Minibinder design against a bacterial DUF86 domain-containing protein

Target, DUF86 domain-containing protein: MSKRNTKVLLNDIIFSIENIFSYTKNYDFLAFKNDRKTVDAVIRNLEIIGEASNKISADIKNDSEHIPWKQTV

Starting binder: DDDDKKKKKNKKFLKKIDNPAETFFKLADDFKELYDDDDKAKKKDKKRTPDAKKKKKKIKKKGDKTFSNLIEKLAELKGIIYEFYILNN

Folding the sequences together gives this model.
């Protein structure tokens, strides 16, 4: 398992979470849906979280196999 | 230095992470749908029919639930990541 890549990906997730919390501070859904820029930003950050989580899972699967596969830099 | 113990902790952490990935992709898709549905309702909602009112209430109810779920799932994932940092420091 590449711990450096995992730490970077975990930091990306935290950053995206904090972005969403900041963007949605003091919002309910009605205010949120009427602010199209914020809706787009939240959707993008959710996708970043999902992709980073998938990459962490893939990194762990590759390390769990005893045979070292090529790792992307 | 005990690599077996670290591998156990990482496996447990990864189980928690896999579920959040699908959850957050679904949340993103749900907001895209809610946004598209709301935009259609605004364009064609000239009539004060029971069907138009029912659709607006459905979008509001689903939107409120999705927004609450967003905040809850983000806080949960943040806690999982901080737990991982504590266990590995």
């Amino acid at each position: 398992m590449s711990k450096r890549n995992t730490k970077v990906l975990l930091n990306d997730i935290i950053f995206s979470i904090e972005n969403i919390f900041s963007y949605t501070k003091n919002y309910d859904f009605l205010a949120f849906k009427n602010d199209r820029k914020t809706v787009d930003a939240v959707i993008r950050n959710l996708e970043i979280i999902g992709e980073a989580s998938n990459k962490i899972s893939a990194d762990i699967k590759n390390d769990s196999e005893h045979i070292p596969w090529k790792q992307t830099v | 230095d005990d690599d077996d113990k670290k591998k156990k902790k990482n496996k447990k952490f990864l189980k928690k992470i896999d579920n959040p990935a699908e959850t957050f992709f679904k949340l993103a898709d749900d907001f895209k749908e809610l946004y598209d549905d709301d935009d259609k309702a605004k364009k064609k909602d000239k009539k004060r029919t029971p069907d138009a009112k029912k659709k607006k209430k459905k979008i509001k109810k689903k939107g409120d639930k999705t927004f609450s779920n967003l905040i809850e799932k983000l806080a949960e994932l943040k806690g999982i990541i901080y737990e991982f940092y504590i266990l590995n420091n």

All structures and changes in binding described here are predicted, not measured.

Trial 1. F24W/L34E alters binder helix 2, where Phe24 rests on target Leu46 and Ile49, and Leu34 on target Phe29. The pair is predicted to hurt binding, so the starting design remains the current lead. Trp24 adds target Gly50 and Glu34 still meets Phe29, but binder Leu70 loses target Ile20. Extra bulk, or a charge beside an aromatic ring, may be responsible.

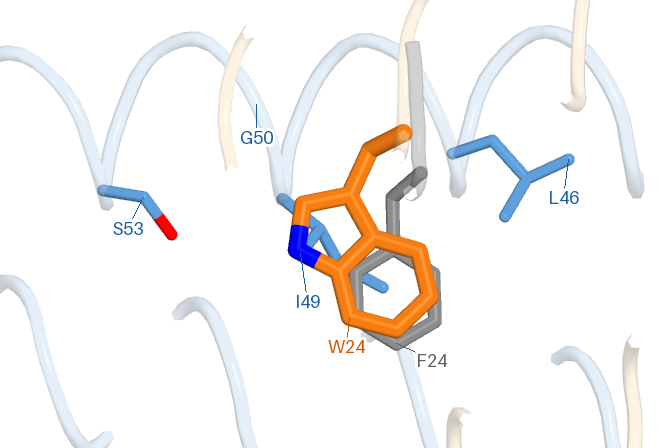
F24W by target Leu46, Ile49 and Gly50, with the old side chain gray, the new one orange and target residues blue. The close-ups each come from a single predicted structure, whose polar contacts are dashed; some don't hold up in repeat predictions, and the text doesn't count them.

Trial 2. F67N/N88W changes binder helix 3: Phe67 nestles among target Thr24, Tyr27, Asp28, Phe29 and Phe32, while Asn88 grazes target Lys3. With both in place, the modelled binder falls far behind the current lead. Trp88 engages target Lys3 and Thr6, but Asn67 only brushes Thr24. Vacating that aromatic patch probably outweighs the gain.

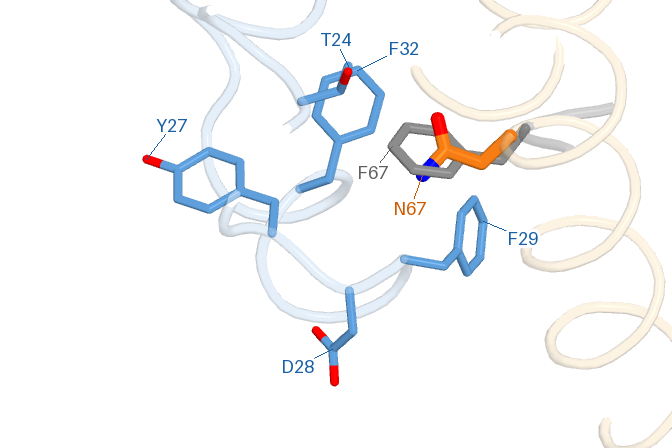
F67N by target Thr24, Tyr27, Phe29 and Phe32.

Trial 3. L70V/K78R replaces binder Leu70, against target Ile20 and Leu46, and Lys78, which crosses target Ile14 and Ile17 to salt-bridge Glu18. Predicted standing: below the current lead. Arg78 keeps those partners and adds target Phe21, while Val70 loses Ile20, suggesting that valine is too short.

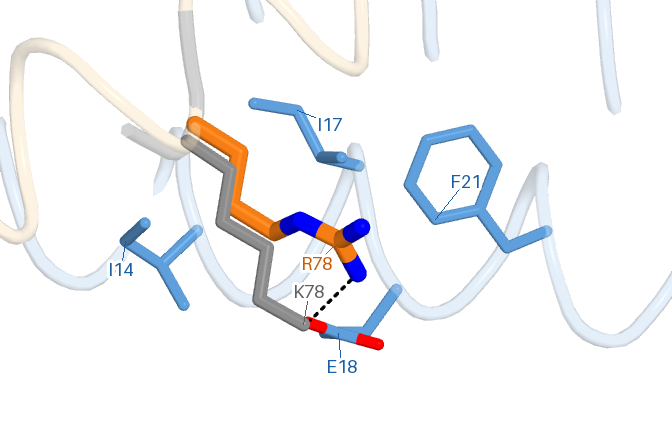
K78R by target Ile14, Ile17, Glu18 and Phe21.

Trial 4. F25Y/F31E changes binder Phe25, lying over target Glu47, Gly50 and Glu51, and Phe31, against target Phe32, Ile43 and Leu46. When these go in, predicted affinity falls sharply. Tyr25 finds no lasting partner, Glu31 moves to target Phe29 and Lys33, and binder Lys32 loses its salt bridge to Glu47. Glutamate likely suits the hydrophobic site poorly, though either replacement could contribute.

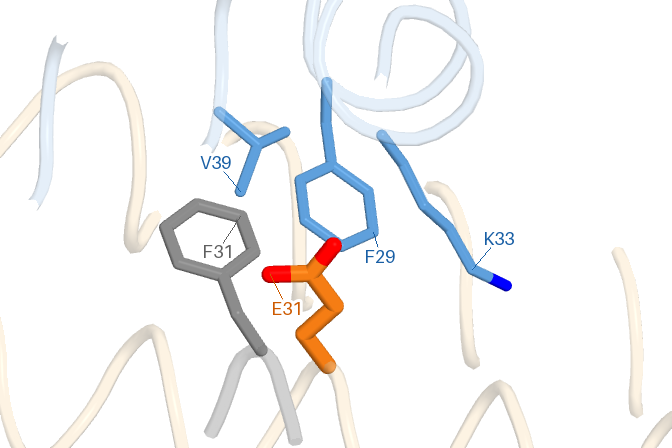
F31E by target Phe29, Lys33 and Val39, with the old binder overlaid on the new pose.

Trial 5. F24W/F25I/K42L/I71V revisits the neighbouring rings of binder helix 2, along with Lys42, hydrogen-bonded to target Asn34 near the like-charged Lys33, and Ile71, against target Phe21. The set hurts computed binding. Trp24 keeps target Leu46 and Ile49, but Ile25 retains only Gly50, Leu42 disengages and Val71 scarcely reaches Phe21. Thinner packing is a plausible cause.

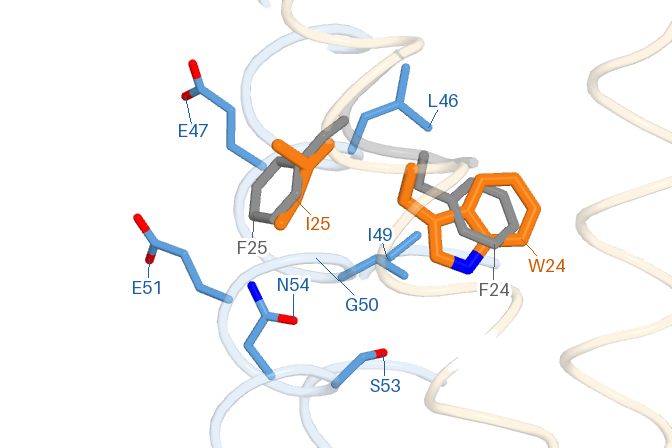
F24W/F25I by target Leu46, Glu47, Ile49 and Gly50.

Trial 6. F25A/F31L/Y82K/Y85I replaces the binder rings over target Gly50 and Phe32, plus Tyr82, on target Ile14, and Tyr85, which covers target Leu10 and hydrogen-bonds to Asn11. So modified, the binder is expected to underperform the current lead. Ala25 loses contact, Leu31 and Lys82 touch only lightly, and Ile85 keeps Leu10 without the hydrogen bond. The smaller or more polar side chains probably bury less hydrophobic surface.

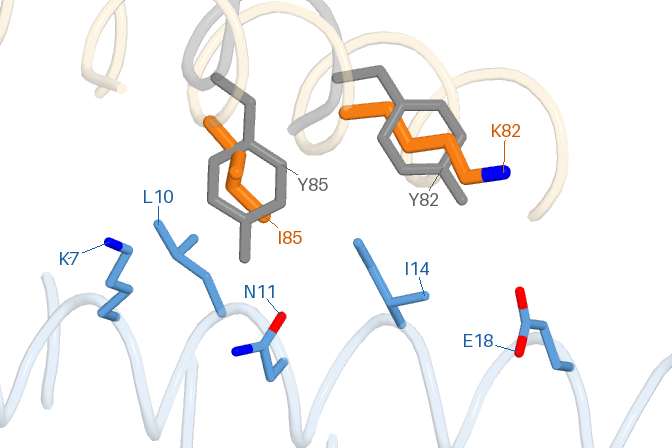
Y82K/Y85I by target Leu10, Asn11 and Ile14.

Trial 7. K32W/Y35Q/I81T/Y85Q spans binder helices 2 and 3. Lys32 meets target Ile43 and Glu47, Tyr35 target Arg36 and Val39, Ile81 target Leu10, Ile13 and Ile14, and Tyr85 target Leu10 and Asn11. Computed standing: behind the current lead. Thr81 and Gln85 preserve their contacts, but Trp32 forfeits both packing and salt bridge, and Gln35 merely skims target Lys33. The helix 2 losses may explain the drop.

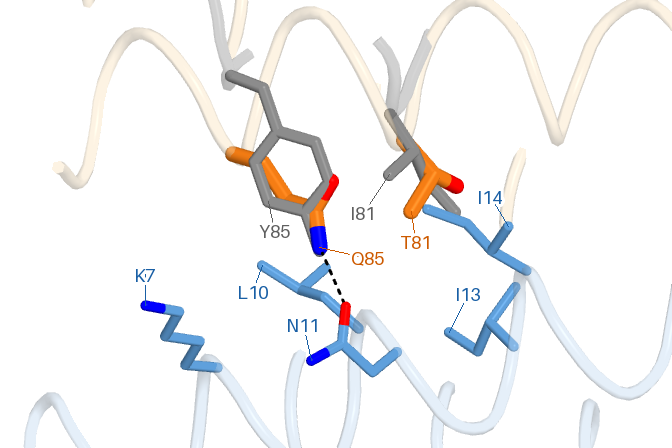
I81T/Y85Q by target Leu10, Asn11, Ile13 and Ile14.

Trial 8. F67Y/L70F/K78A/F84M runs along binder helix 3, from Phe67 in the aromatic patch, past Leu70 on target Ile20 and Lys78 on target Glu18, to Phe84 on target Leu10. With these introduced, predicted affinity drops steeply. Tyr67 hydrogen-bonds to the backbone of target Tyr27, Phe70 adds target Val42 and Met84 keeps Leu10. Ala78, however, gives up target Ile14 and the salt bridge, and binder Ile71 leaves target Phe21. Those losses, or crowding by Phe70, could be the cause.

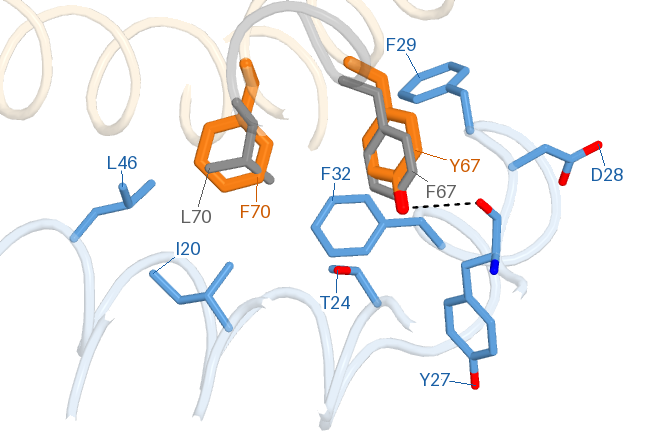
F67Y/L70F by target Ile20, Tyr27, Phe32 and Leu46.

Trial 9. L34I/Y82A changes binder Leu34, on target Phe29, and Tyr82, on target Ile14. The pair neither helps nor hurts predicted binding appreciably and is not kept. Ile34 holds Phe29 while Ala82 loses contact, which suggests that the ring at 82 is dispensable.

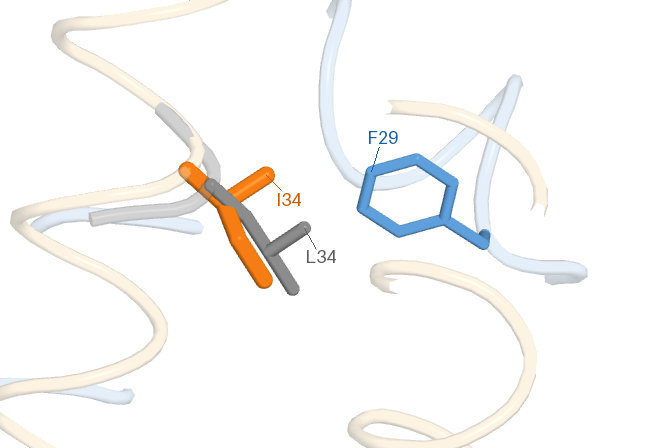
L34I by target Phe29.

Trial 10. I71V/Y85E replaces binder Ile71, against target Phe21, and Tyr85, against target Leu10 and Asn11. With both in place, the modelled binder roughly matches the current lead, which stays. The new side chains only graze those partners, so these contacts seem to matter little.

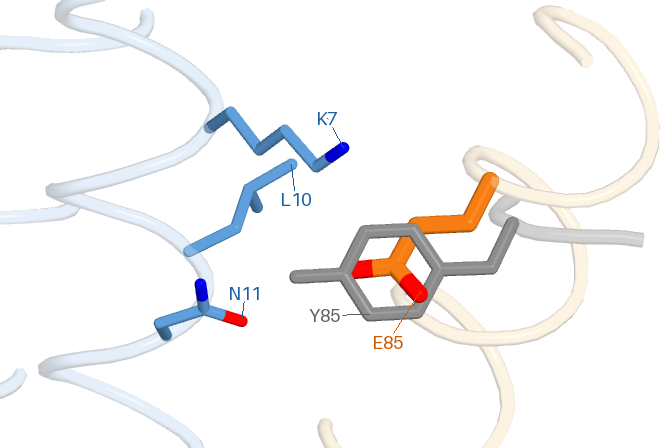
Y85E by target Lys7, Leu10 and Asn11.

Trial 11. Y35F/D38Y/K65A/F84L changes binder Tyr35, hydrogen-bonded to target Arg36; Asp38, salt-bridged to target Lys33; Lys65, without a regular partner; and Phe84, on target Leu10. Predicted standing: ahead, making this the current lead. Phe35 settles among target Phe29, Phe32, Lys33 and Val39, and Tyr38 covers target Phe29, Leu30 and Lys33. Ala65 stays free and Leu84 keeps Leu10. Broader nonpolar burial may be worth more than the lost polar bonds, although no replacement is tested alone.

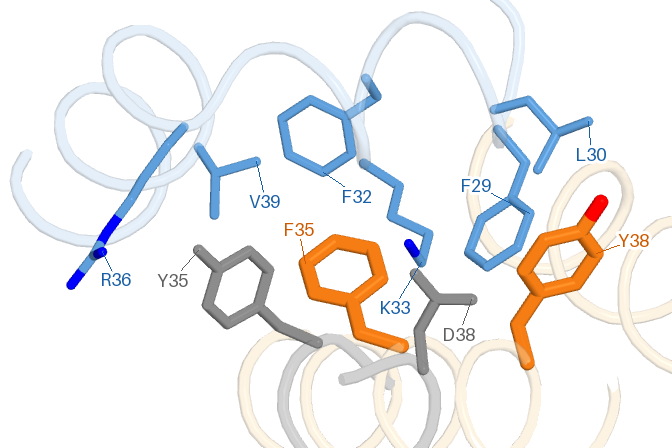
Y35F/D38Y by target Phe29, Leu30, Phe32 and Lys33.

Trial 12. F35W/F67V alters binder Phe35 and Phe67, which both touch target Phe32. The combination weakens computed binding. Trp35 keeps target Lys33 and Val39 but loses Phe29 and Phe32, while Val67 reaches only Phe32. Reduced ring-to-ring packing is the likely cost.

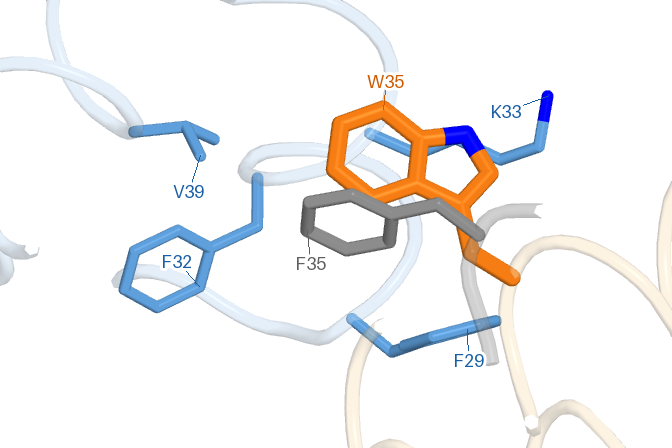
F35W by target Phe29, Phe32, Lys33 and Val39.

Trial 13. L14K/F67Y replaces Leu14 of binder helix 1, against target Ser57 and Ile60, and Phe67 in the aromatic patch. When these go in, predicted affinity holds about level, and neither is kept. The pose shifts, Lys14 has no stable partner, and Tyr67 fills the patch, hydrogen-bonding to the backbone of target Tyr27. Tyrosine thus seems tolerated, pointing to the other replacements in trial 8.

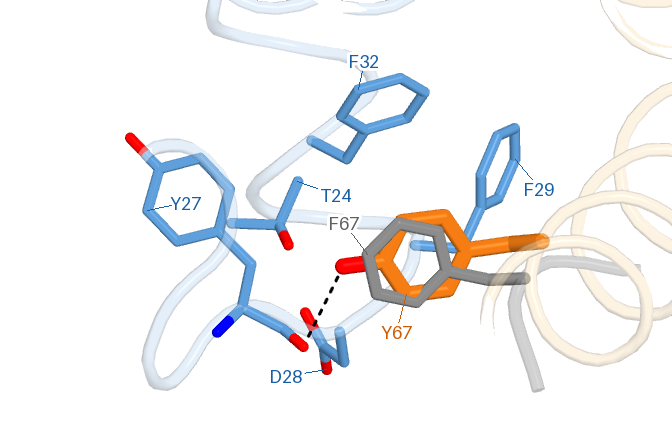
F67Y by target Thr24, Tyr27, Phe29 and Phe32.

Trial 14. L14K/N88L again removes binder Leu14 from target Ser57 and Ile60, and replaces Asn88, which has a backbone hydrogen bond with target Lys7. The pair helps predicted binding and gives the new current lead. In a shifted pose, Leu88 lies against target Lys3, Thr6 and Lys7, Lys14 brushes target Lys70, and binder Ile80 gains target Trp69. Leucine may suit the nonpolar stems of the lysines around it, though L14K could share the credit.

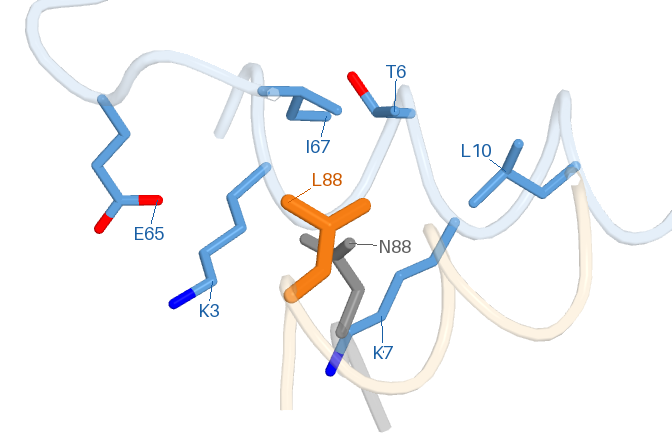
N88L by target Lys3, Thr6 and Lys7.

Trial 15. A21G/F24L trims binder Ala21, facing target Gly50, and Phe24, on target Leu46 and Ile49. With these in place, the modelled binder trails the current lead. The pose moves, Gly21 loses contact, Leu24 keeps only Leu46, and binder Ile80 leaves target Trp69. The smaller residues probably underfill the site, and glycine may loosen the helix.

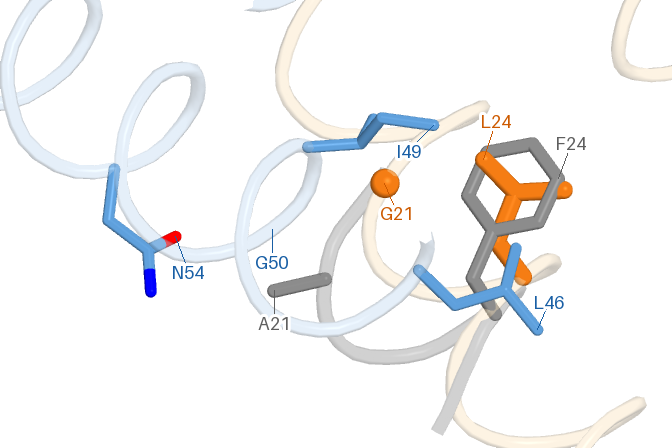
A21G/F24L by target Leu46, Ile49 and Gly50.

Trial 16. K14H/F35W/F67L/K78R changes binder Lys14, near target Lys70; Phe35 and Phe67, around target Phe32; and Lys78, on target Ile14, Ile17 and Glu18. Computed standing: far below the current lead. The pose shifts and His14 finds target Ile60, but Trp35 loses Phe32 and Leu67 retains only target Asp28. Arg78 keeps the salt bridge, trading Ile14 for target Phe21. Disruption of the aromatic patch is again a likely cause.

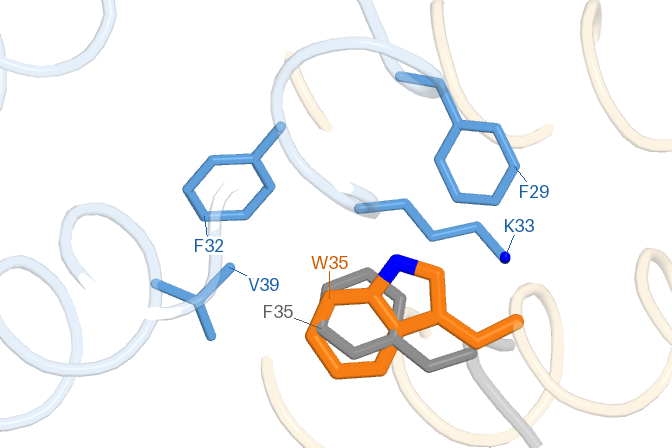
F35W by target Phe29, Phe32, Lys33 and Val39.

Trial 17. A28G/K60A/L70F/L88E replaces binder Ala28, grazing target Ile43 and Leu46; Lys60, on target Leu30; Leu70, on target Leu46; and Leu88, on target Lys3, Thr6 and Lys7. When these go in, predicted affinity falls. Ala60 keeps Leu30 and Phe70 adds target Ile20 and Val42, but Gly28 disengages and Glu88 holds only Thr6, forming no salt bridge with the lysines. The pose shifts and binder Phe24 loses target Ile49, perhaps through crowding by Phe70.

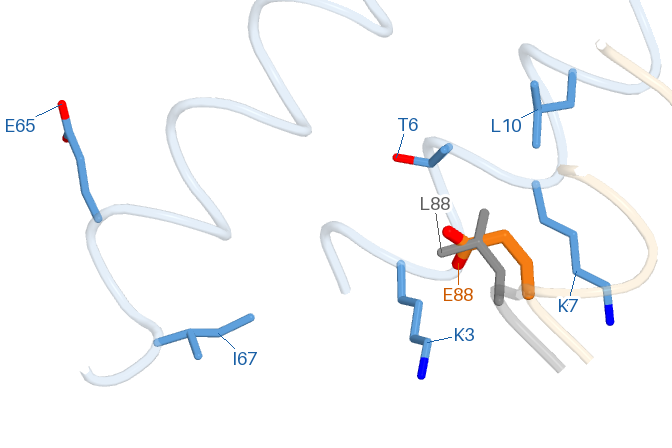
L88E by target Lys3, Thr6 and Lys7.

The best design comes from trial 14, carries L14K/Y35F/D38Y/K65A/F84L/N88L and is predicted to bind far better than the starting binder.

Final binder: DDDDKKKKKNKKFKKKIDNPAETFFKLADDFKELFDDYDKAKKKDKKRTPDAKKKKKKIKKKGDATFSNLIEKLAELKGIIYELYILLN

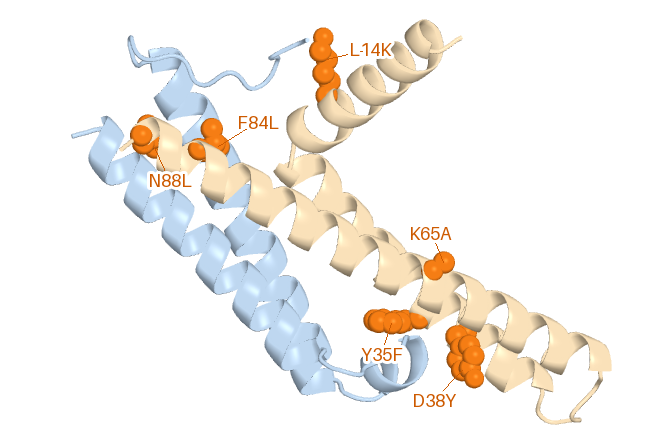
The final complex, with the target pale blue, the binder pale orange and side chains that differ from the start as orange spheres.

The predictions favor aromatic side chains around target Phe29, Phe32 and Lys33: on the binder, Phe31, Phe35, Tyr38 and either Phe or Tyr at 67. They also favor binder Ala21, Phe24 and Phe25 against the target helix bearing Leu46 and Gly50. Along the target stretch from Lys3 to Phe21, the preferred design offers aliphatic Leu74 and Leu77 (neither varied), Ile81, Leu84 and Leu88, with Lys78 reaching target Glu18. Binder positions 71, 82 and 85 look more forgiving.

Because replacements always come in groups, each preference is an inference. On the binder, the predictions argue against losing the rings at 24, 25, 31 or 67, tryptophan at 24 or 35, resizing Leu70, glycine at 21 or 28, and glutamate at 31, 34 or 88.